User: How can an antibody grip a patch where greasy side chains, an acidic side chain and exposed backbone lie close together? The target is small, acid-soluble spore protein H from Bacillales.

Target: MDTRRAQEIIDSPVMINVTHQGVPIYIKDVDPDRETATIYPMDDTGNEQEVDVNALIENAEQNRPH

Starting Fv: VH: EVQLQESGAELVRPGTSVKMSCKAAGYTFTSYWIGWVKQRPGHGLEWIGDIRPENGRTNYNEKFKGKATLTADTSSSTAYMQLSSLTSEDSALYYCARIAKQPGGGFDYWGQGTLVTVSA VL: DIVMTQSPASLSASVGETVTITCRASENIFNALTWYQQKQGKSPQLLVYNANNLDEGVPSRFSGSGSGTQFSLKINSLQPEDFGSYYCQHNYQLPATFGTGTKLEIK

In silico complex, binder last:
Amino acid sequence: MDTRRAQEIIDSPVMINVTHQGVPIYIKDVDPDRETATIYPMDDTGNEQEVDVNALIENAEQNRPH
Amino acid sequence: EVQLQESGAELVRPGTSVKMSCKAAGYTFTSYWIGWVKQRPGHGLEWIGDIRPENGRTNYNEKFKGKATLTADTSSSTAYMQLSSLTSEDSALYYCARIAKQPGGGFDYWGQGTLVTVSA
Amino acid sequence: DIVMTQSPASLSASVGETVTITCRASENIFNALTWYQQKQGKSPQLLVYNANNLDEGVPSRFSGSGSGTQFSLKINSLQPEDFGSYYCQHNYQLPATFGTGTKLEIK
């Protein structure tokens, strides 16, 4: 995804599923200048890491509006 | 301290409209979604919808589309809900509440509720 | 819509007892589950967010657990101030529906 979509996900009133390398994660923050995001696993909130935003995958089947 | 102050109780007739307010204090009003919740005895809590004051974006529960209209005034830090075509089924306690920024988080602060009574 | 079902609908317990309230979602909501306490004549108050995180100032005798479709709220050593109604809510997708509620009464 891009930085604009990642920021929209952070601002969402409900949870939106995102994976990084197949692992479900939360997006904590986005750096638009570096095009990176700070993420942590849904089941390991103390394990933060910075990754490229384009490595984040939104699950379109679960998150698509009808 | 975060506060949501709702407008006072309303006694109204069927077929009319009512507009209630939710004034926010103690935080950046434009940074958080405000949700609205209906409570009737025997019906629990019902999510009506929410609004993002920054841009006026809204989401509605399908059950309340055409019944509820959500607006916000950023200059007064106030969210509004208008209920139209009132019937006895609309008699309830209505809360506004702030949606937490934590992903999948719920309502972290609630107003005191506005009681709406629809009576002939 | 995701249906949230709470169990039991009501229960009576004595001060000092431990109780568990359950919440079932009709679909996977991961950990997007919130618990609220509503005392008689008051607004709901946040207790637990993301299934197992206590809100600031909530006593440690409260604990949340579960994921997916099955969730529990446990209250150890009930205190007089714990009696009231408890609601779960999912925040996984819209509409963000509430559970049916559990009324906790003094025995």
């Amino acid at each position: 995804m891009d930085t604009r979509r990642a920021q929209e996900i952070i601002d969402s009133p409900v949870m939106i599923n995102v994976t990084h390398q197949g692992v479900p994660i939360y997006i904590k923050d986005v750096d638009p200048d570096r095009e990176t995001a700070t993420i942590y696993p849904m089941d390991d909130t103390g394990n933060e890491q910075e990754v490229d935003v384009n490595a984040l995958i939104e699950n379109a089947e679960q998150n698509r509006p009808h | 301290e975060v506060q949501l102050q709702e407008s006072g109780a309303e006694l109204v007739r069927p077929g009319t409209s009512v507009k209630m307010s939710c004034k926010a204090a103690g935080y950046t009003f434009t940074s958080y979604w405000i949700g609205w919740v209906k409570q009737r005895p025997g019906h629990g809590l019902e999510w009506i919808g929410d609004i993002r004051p920054e841009n006026g974006r809204t989401n509605y529960n399908e059950k309340f589309k055409g019944k509820a209209t959500l607006t916000a005034d950023t200059s007064s830090s106030t969210a509004y809900m208008q209920l139209s075509s009132l019937t006895s089924e609309d008699s309830a306690l209505y809360y506004c509440a702030r949606i937490a920024k934590q992903p999948g988080g719920g309502f972290d602060y609630w107003g005191q509720g506005t009681l709406v009574t629809v009576s002939a | 819509d995701i249906v949230m079902t709470q169990s039991p609908a009501s229960l009576s317990a004595s001060v000092g007892e431990t109780v568990t309230i359950t919440c079932r979602a009709s679909e996977n909501i991961f950990n997007a589950l919130t618990w609220y306490q509503q005392k008689q004549g008051k607004s709901p108050q946040l207790l637990v967010y993301n299934a197992n995180n206590l809100d600031e100032g909530v006593p440690s005798r409260f604990s949340g657990s579960g994921s997916g479709t099955q969730f529990s709220l446990k209250i150890n050593s009930l205190q007089p101030e714990d009696f009231g109604s408890y609601y779960c809510q999912h925040n996984y997708q819209l509409p963000a529906t509430f559970g049916t509620g559990t009324k906790l009464e003094i025995k």

Expert: It has to cover nonpolar surface while giving buried polar groups partners. All structures and binding effects here are predictions, and none is measured. HC and LC mark the antibody's heavy and light chains, each numbered sequentially.

User: HC D50 rests on target P13, while LC Y92 contacts target M15 and hydrogen-bonds to N17 and Q62. What do HC D50K and LC Y92R do?

Expert: Predicted affinity falls sharply, and no reliable pose emerges. Added positive charge may suit these nonpolar contacts poorly, but neither mutation is tested alone.

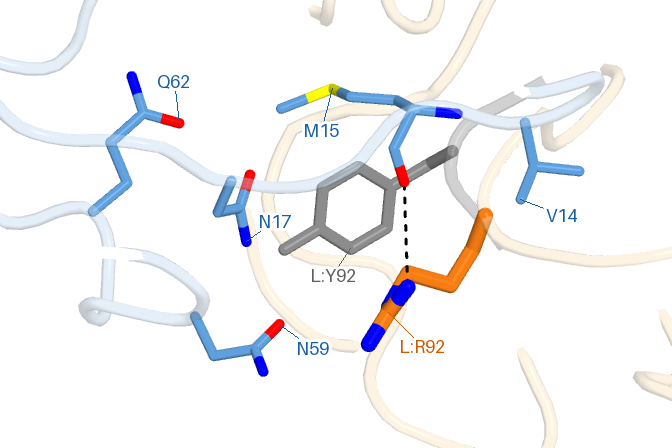
LC Y92R near target M15, N17 and Q62, with the old side chain gray, the new orange and the target blue. These views use one predicted model apiece and draw its polar contacts as dashes; the description keeps to bonds found in a majority of the models.

User: What about LC Y92F with LC F30Y? That CDR-L1 phenylalanine touches target M15, N17, M42 and Q62.

Expert: The pair is predicted to be neutral and is dropped. Both rings contact target M15 and N17, and LC Y30 hydrogen-bonds to N17, perhaps offsetting the bonds lost with LC Y92.

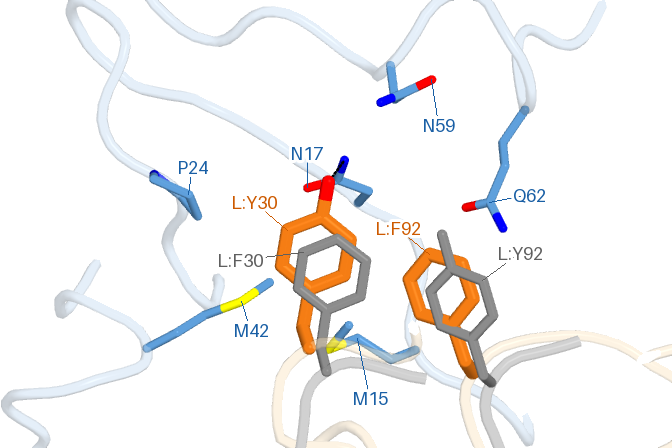
LC F30Y and Y92F around target M15, N17 and M42.

User: And LC F30L with HC W33E? The CDR-H1 tryptophan lies against target P13 and hydrogen-bonds to the D11 backbone.

Expert: Predicted affinity is much lower, with no dependable pose. Replacing a ring with an acid near target D11 is one plausible cause.

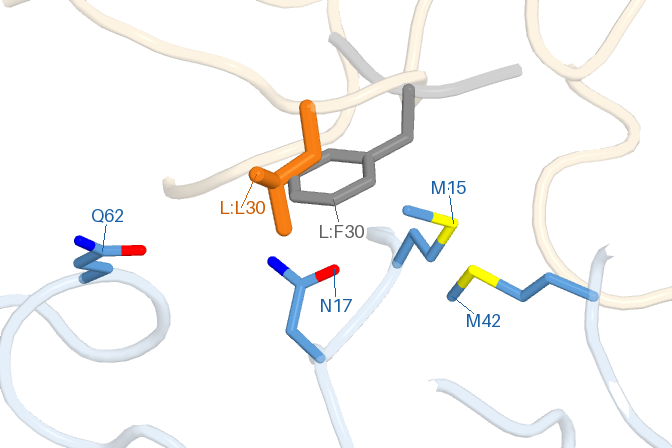
LC F30L beside target M15, N17, M42 and Q62.

User: Suppose HC W33V accompanies LC Q93M, where glutamine grazes target V14 and Q62?

Expert: Predicted affinity falls. The pose is uncertain, so lost tryptophan packing is only a possible explanation.

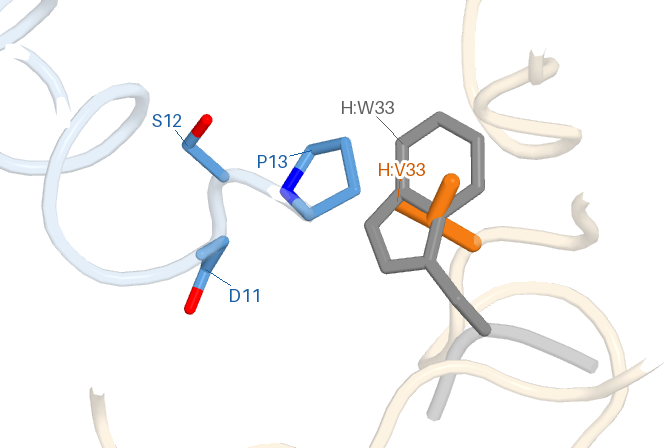
HC W33V near target D11, S12 and P13.

User: HC N59 brushes target P13, and LC N50 has no consistent partner. How do HC N59K and LC N50K fare?

Expert: They are predicted to be deleterious. No trustworthy pose is available to explain why.

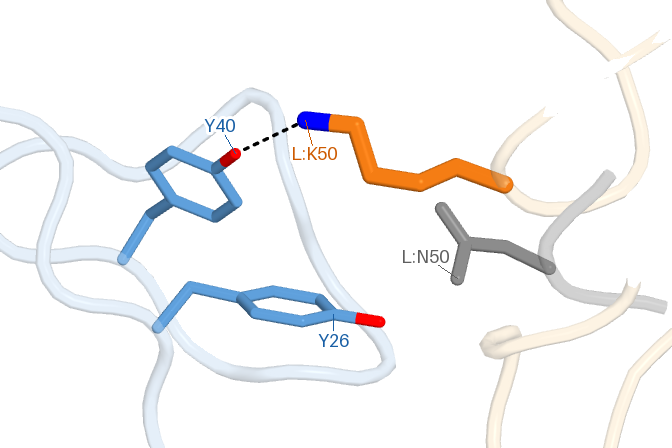
LC N50K near target Y26 and Y40.

User: What about HC R52W in CDR-H2, where arginine just reaches target D11?

Expert: Predicted affinity is about unchanged, so the start remains the working design. Tryptophan likewise only skims target D11, and LC Y92 loses its packing against target N17.

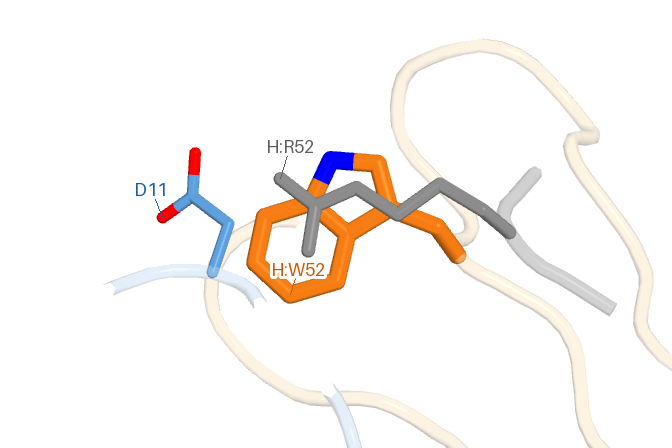
HC R52W beside target D11.

User: Next are HC G106S and LC L94Y. The glycine makes no lasting contact, and the CDR-L3 leucine sits against target V14.

Expert: Predicted affinity rises, and this variant becomes the working design. Tyrosine keeps the target V14 contact, while serine has no steady partner. HC R52 and K101 gain salt bridges to target D11, and HC K101 also meets target I10. The benefit may therefore be indirect, and could come from either mutation.

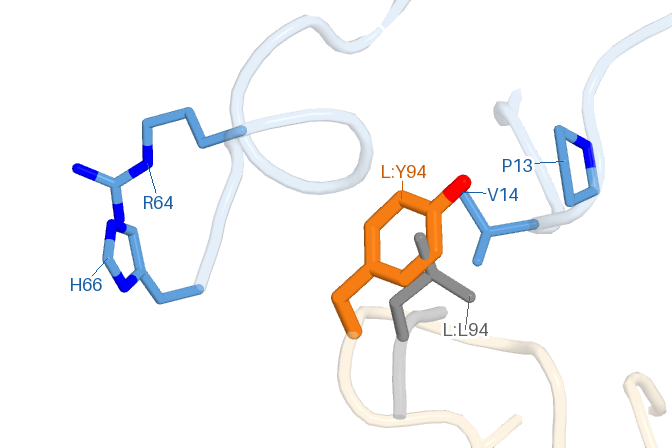
LC L94Y near target P13 and V14.

User: Now HC P103 contacts target Y26 and Y40, and LC N50 hydrogen-bonds to that Y26. What follows from HC P103V with LC N50Y?

Expert: Predicted affinity is lower. In a shifted pose, the new tyrosine meets target Y26, but valine disengages. HC Q102 loses its bonds to the target I10 and S12 backbone, which may outweigh the contacts gained.

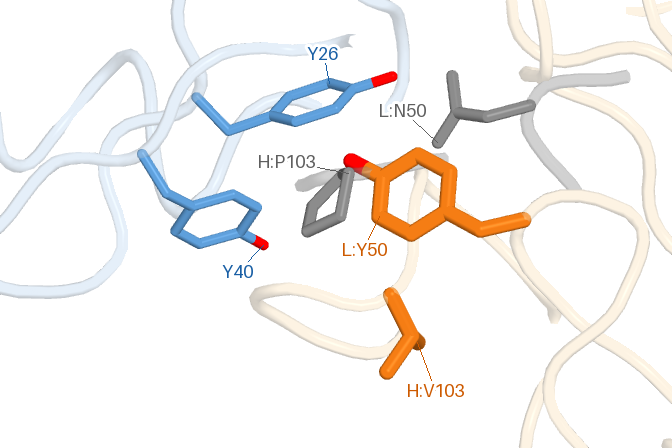
LC N50Y and HC P103V near target Y26 and Y40.

User: And HC S31Y, at a CDR-H1 serine that grazes target D11?

Expert: It is predicted to be deleterious. Tyrosine finds no stable partner, and other HC residues lose packing against target I10, D11 and P13, suggesting that its bulk disturbs neighbouring loops.

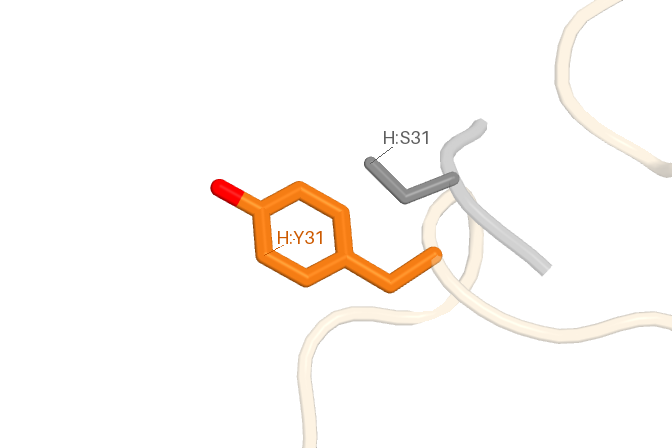
HC S31Y, with no target residue close enough to draw.

User: HC G105 lightly touches target S12 and P13, and LC N31 hydrogen-bonds to target Y26. What do HC G105L and LC N31L give?

Expert: Predicted affinity falls. HC L105 contacts target P13, V14 and M15, but the Y26 bond disappears, as does the salt bridge from HC K101 to target D11. Extra packing apparently cannot repay those losses.

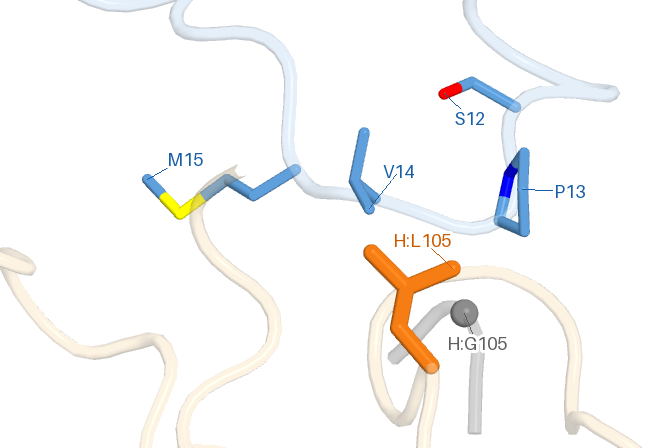
HC G105L beside target S12, P13, V14 and M15.

User: What about HC W33N alone? The tryptophan still engages target P13 and the D11 backbone.

Expert: This variant's predicted affinity is lower. Asparagine keeps the backbone bond but loses target P13, and the pose shifts. The ring's broad surface probably matters, consistent with the glutamate and valine variants.

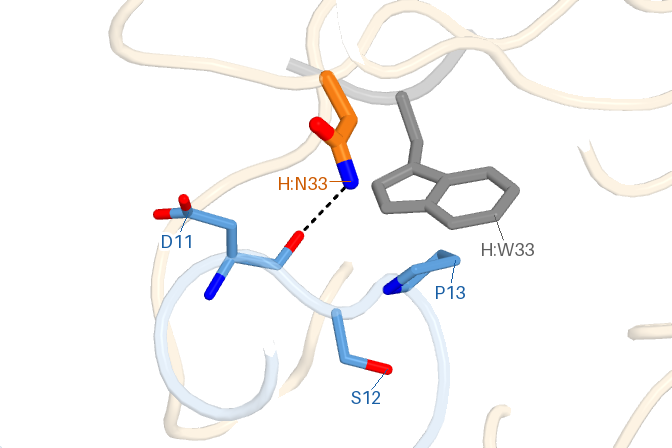
HC W33N near target D11, S12 and P13.

User: LC F30 has no persistent contact in the working design. How does LC F30I fare?

Expert: It is predicted to be beneficial and is kept. Isoleucine only brushes target M15 and N17, so the contacts do not really explain the gain.

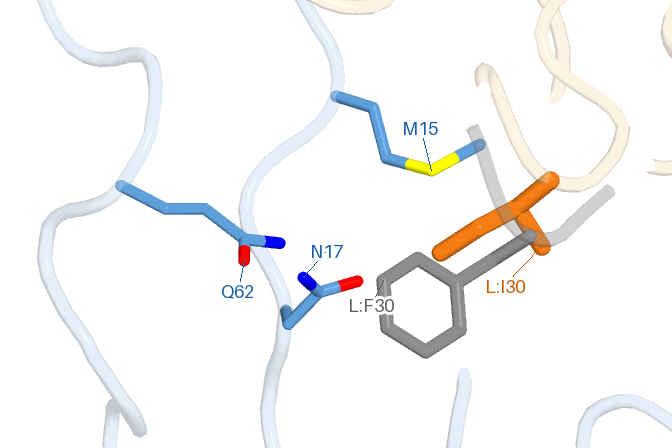
LC F30I near target M15, N17 and Q62.

User: And LC N91A? This CDR-L3 asparagine hydrogen-bonds to the target P13 backbone, while its own backbone pairs with that of target M15.

Expert: Predicted affinity falls. The backbone pairing survives, but the other bond goes, and HC Q102 loses its hold on target I10 and S12. The side-chain amide may help align both loops.

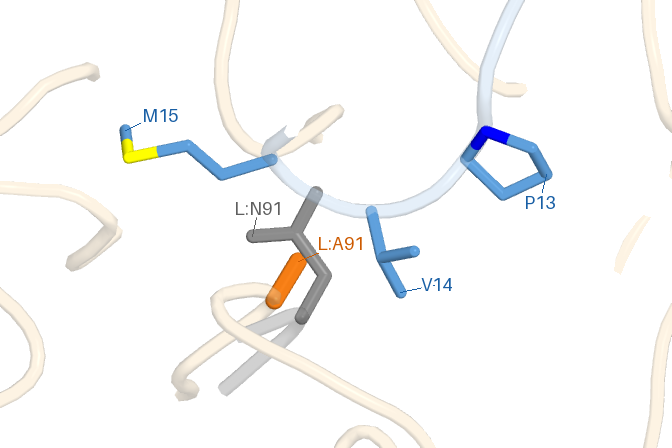
LC N91A beside target P13, V14 and M15.

User: What does HC R52W do now that the arginine packs against target D11 and forms a salt bridge with it?

Expert: Predicted affinity is higher, and the mutation joins the working design. Tryptophan lies against target D11 without the salt bridge. Since it is neutral in the starting design, the intervening mutations may position the ring for closer packing.

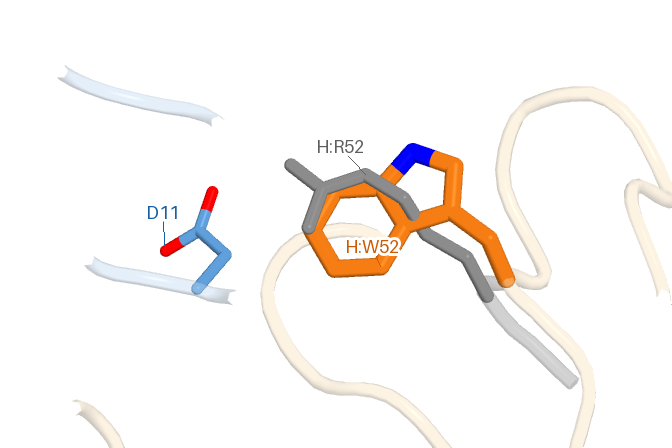
HC R52W next to target D11.

User: HC Q102 hydrogen-bonds to the target backbone at I10, S12 and V14, and LC N31 still bonds to target Y26. What about HC Q102T with LC N31M?

Expert: Together they are predicted to be deleterious. Threonine loses steady contact, and methionine merely skims target M15, Y26 and M42. Lost hydrogen bonds at either position could be responsible.

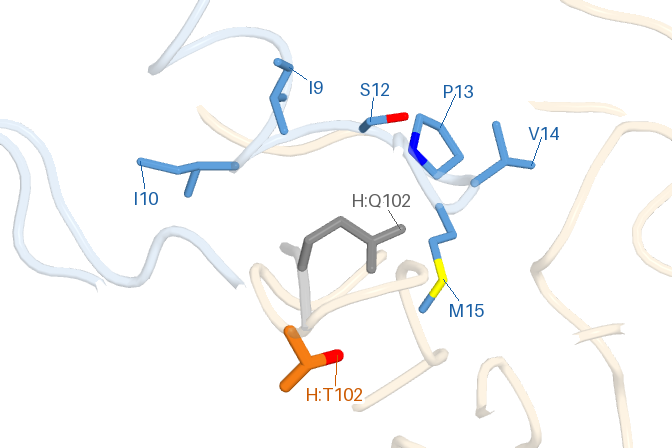
HC Q102T near target I10, S12 and V14.

User: And HC D50V with HC P103Q? The aspartate rests on target P13, the proline on target Y26.

Expert: Predicted affinity rises, and both are kept. The pose shifts, with valine still on target P13. Glutamine contacts target I9 and Y26 and hydrogen-bonds to the backbone of I10, I16, I25 and I27. HC G104 and G105 pair with the target S12 backbone, although HC W33 and Q102 each give up a hydrogen bond. The new network and a nonpolar neighbour for the target's proline may both contribute.

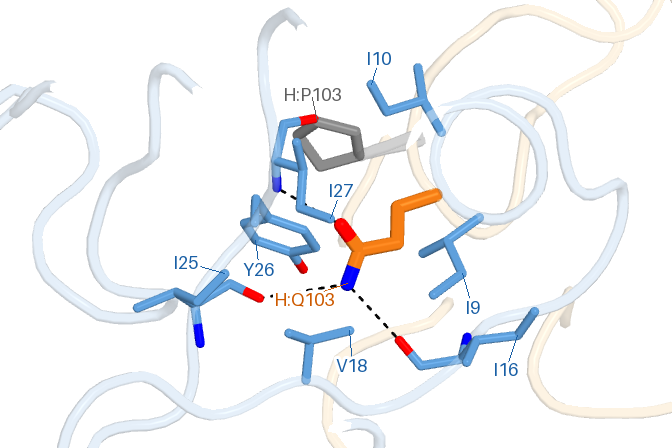
HC P103Q among target I9, I10, I16, I25, Y26 and I27, with the old binder laid onto the new pose.

User: Which design is best overall?

Expert: This last variant, whose predicted affinity is far higher than the start's and whose interface is confidently modelled. It carries HC D50V, R52W, P103Q and G106S with LC F30I and L94Y.

Final Fv: VH: EVQLQESGAELVRPGTSVKMSCKAAGYTFTSYWIGWVKQRPGHGLEWIGVIWPENGRTNYNEKFKGKATLTADTSSSTAYMQLSSLTSEDSALYYCARIAKQQGGSFDYWGQGTLVTVSA VL: DIVMTQSPASLSASVGETVTITCRASENIINALTWYQQKQGKSPQLLVYNANNLDEGVPSRFSGSGSGTQFSLKINSLQPEDFGSYYCQHNYQYPATFGTGTKLEIK

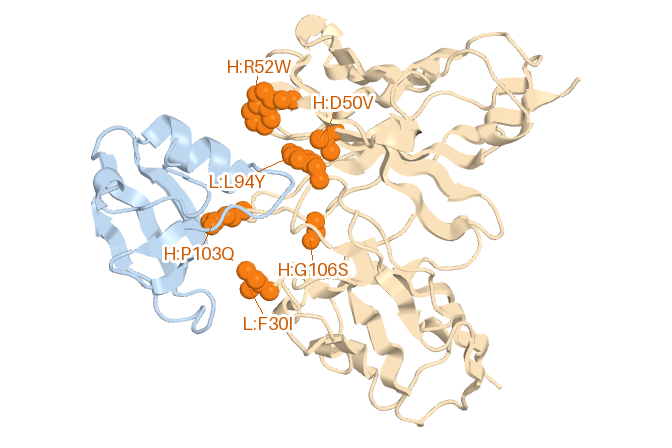
The final complex, with the target pale blue, the binder pale orange and side chains that differ from the start as orange spheres.

User: What does this target want from a binder?

Expert: The predictions favor nonpolar cover for target P13, V14 and M15, supplied by HC W33, V50 and I99 and LC A32, Y92 and Y94. At target D11, they favor a positive charge from HC K101 alongside the aromatic HC W52.

They also favor hydrogen bonds to the target's backbone, through the HC Q103 amide, the main chain of HC Q102 through G105, and asparagine at LC 91. LC N31 gives target Y26 a polar partner.

They argue against shrinking HC W33, removing the LC N91 amide or putting tyrosine at HC 31. Less certainly, because the evidence comes from paired mutations, they disfavor nonpolar replacements at LC 31 and added positive charge at HC 50, HC 59, LC 50 or LC 92.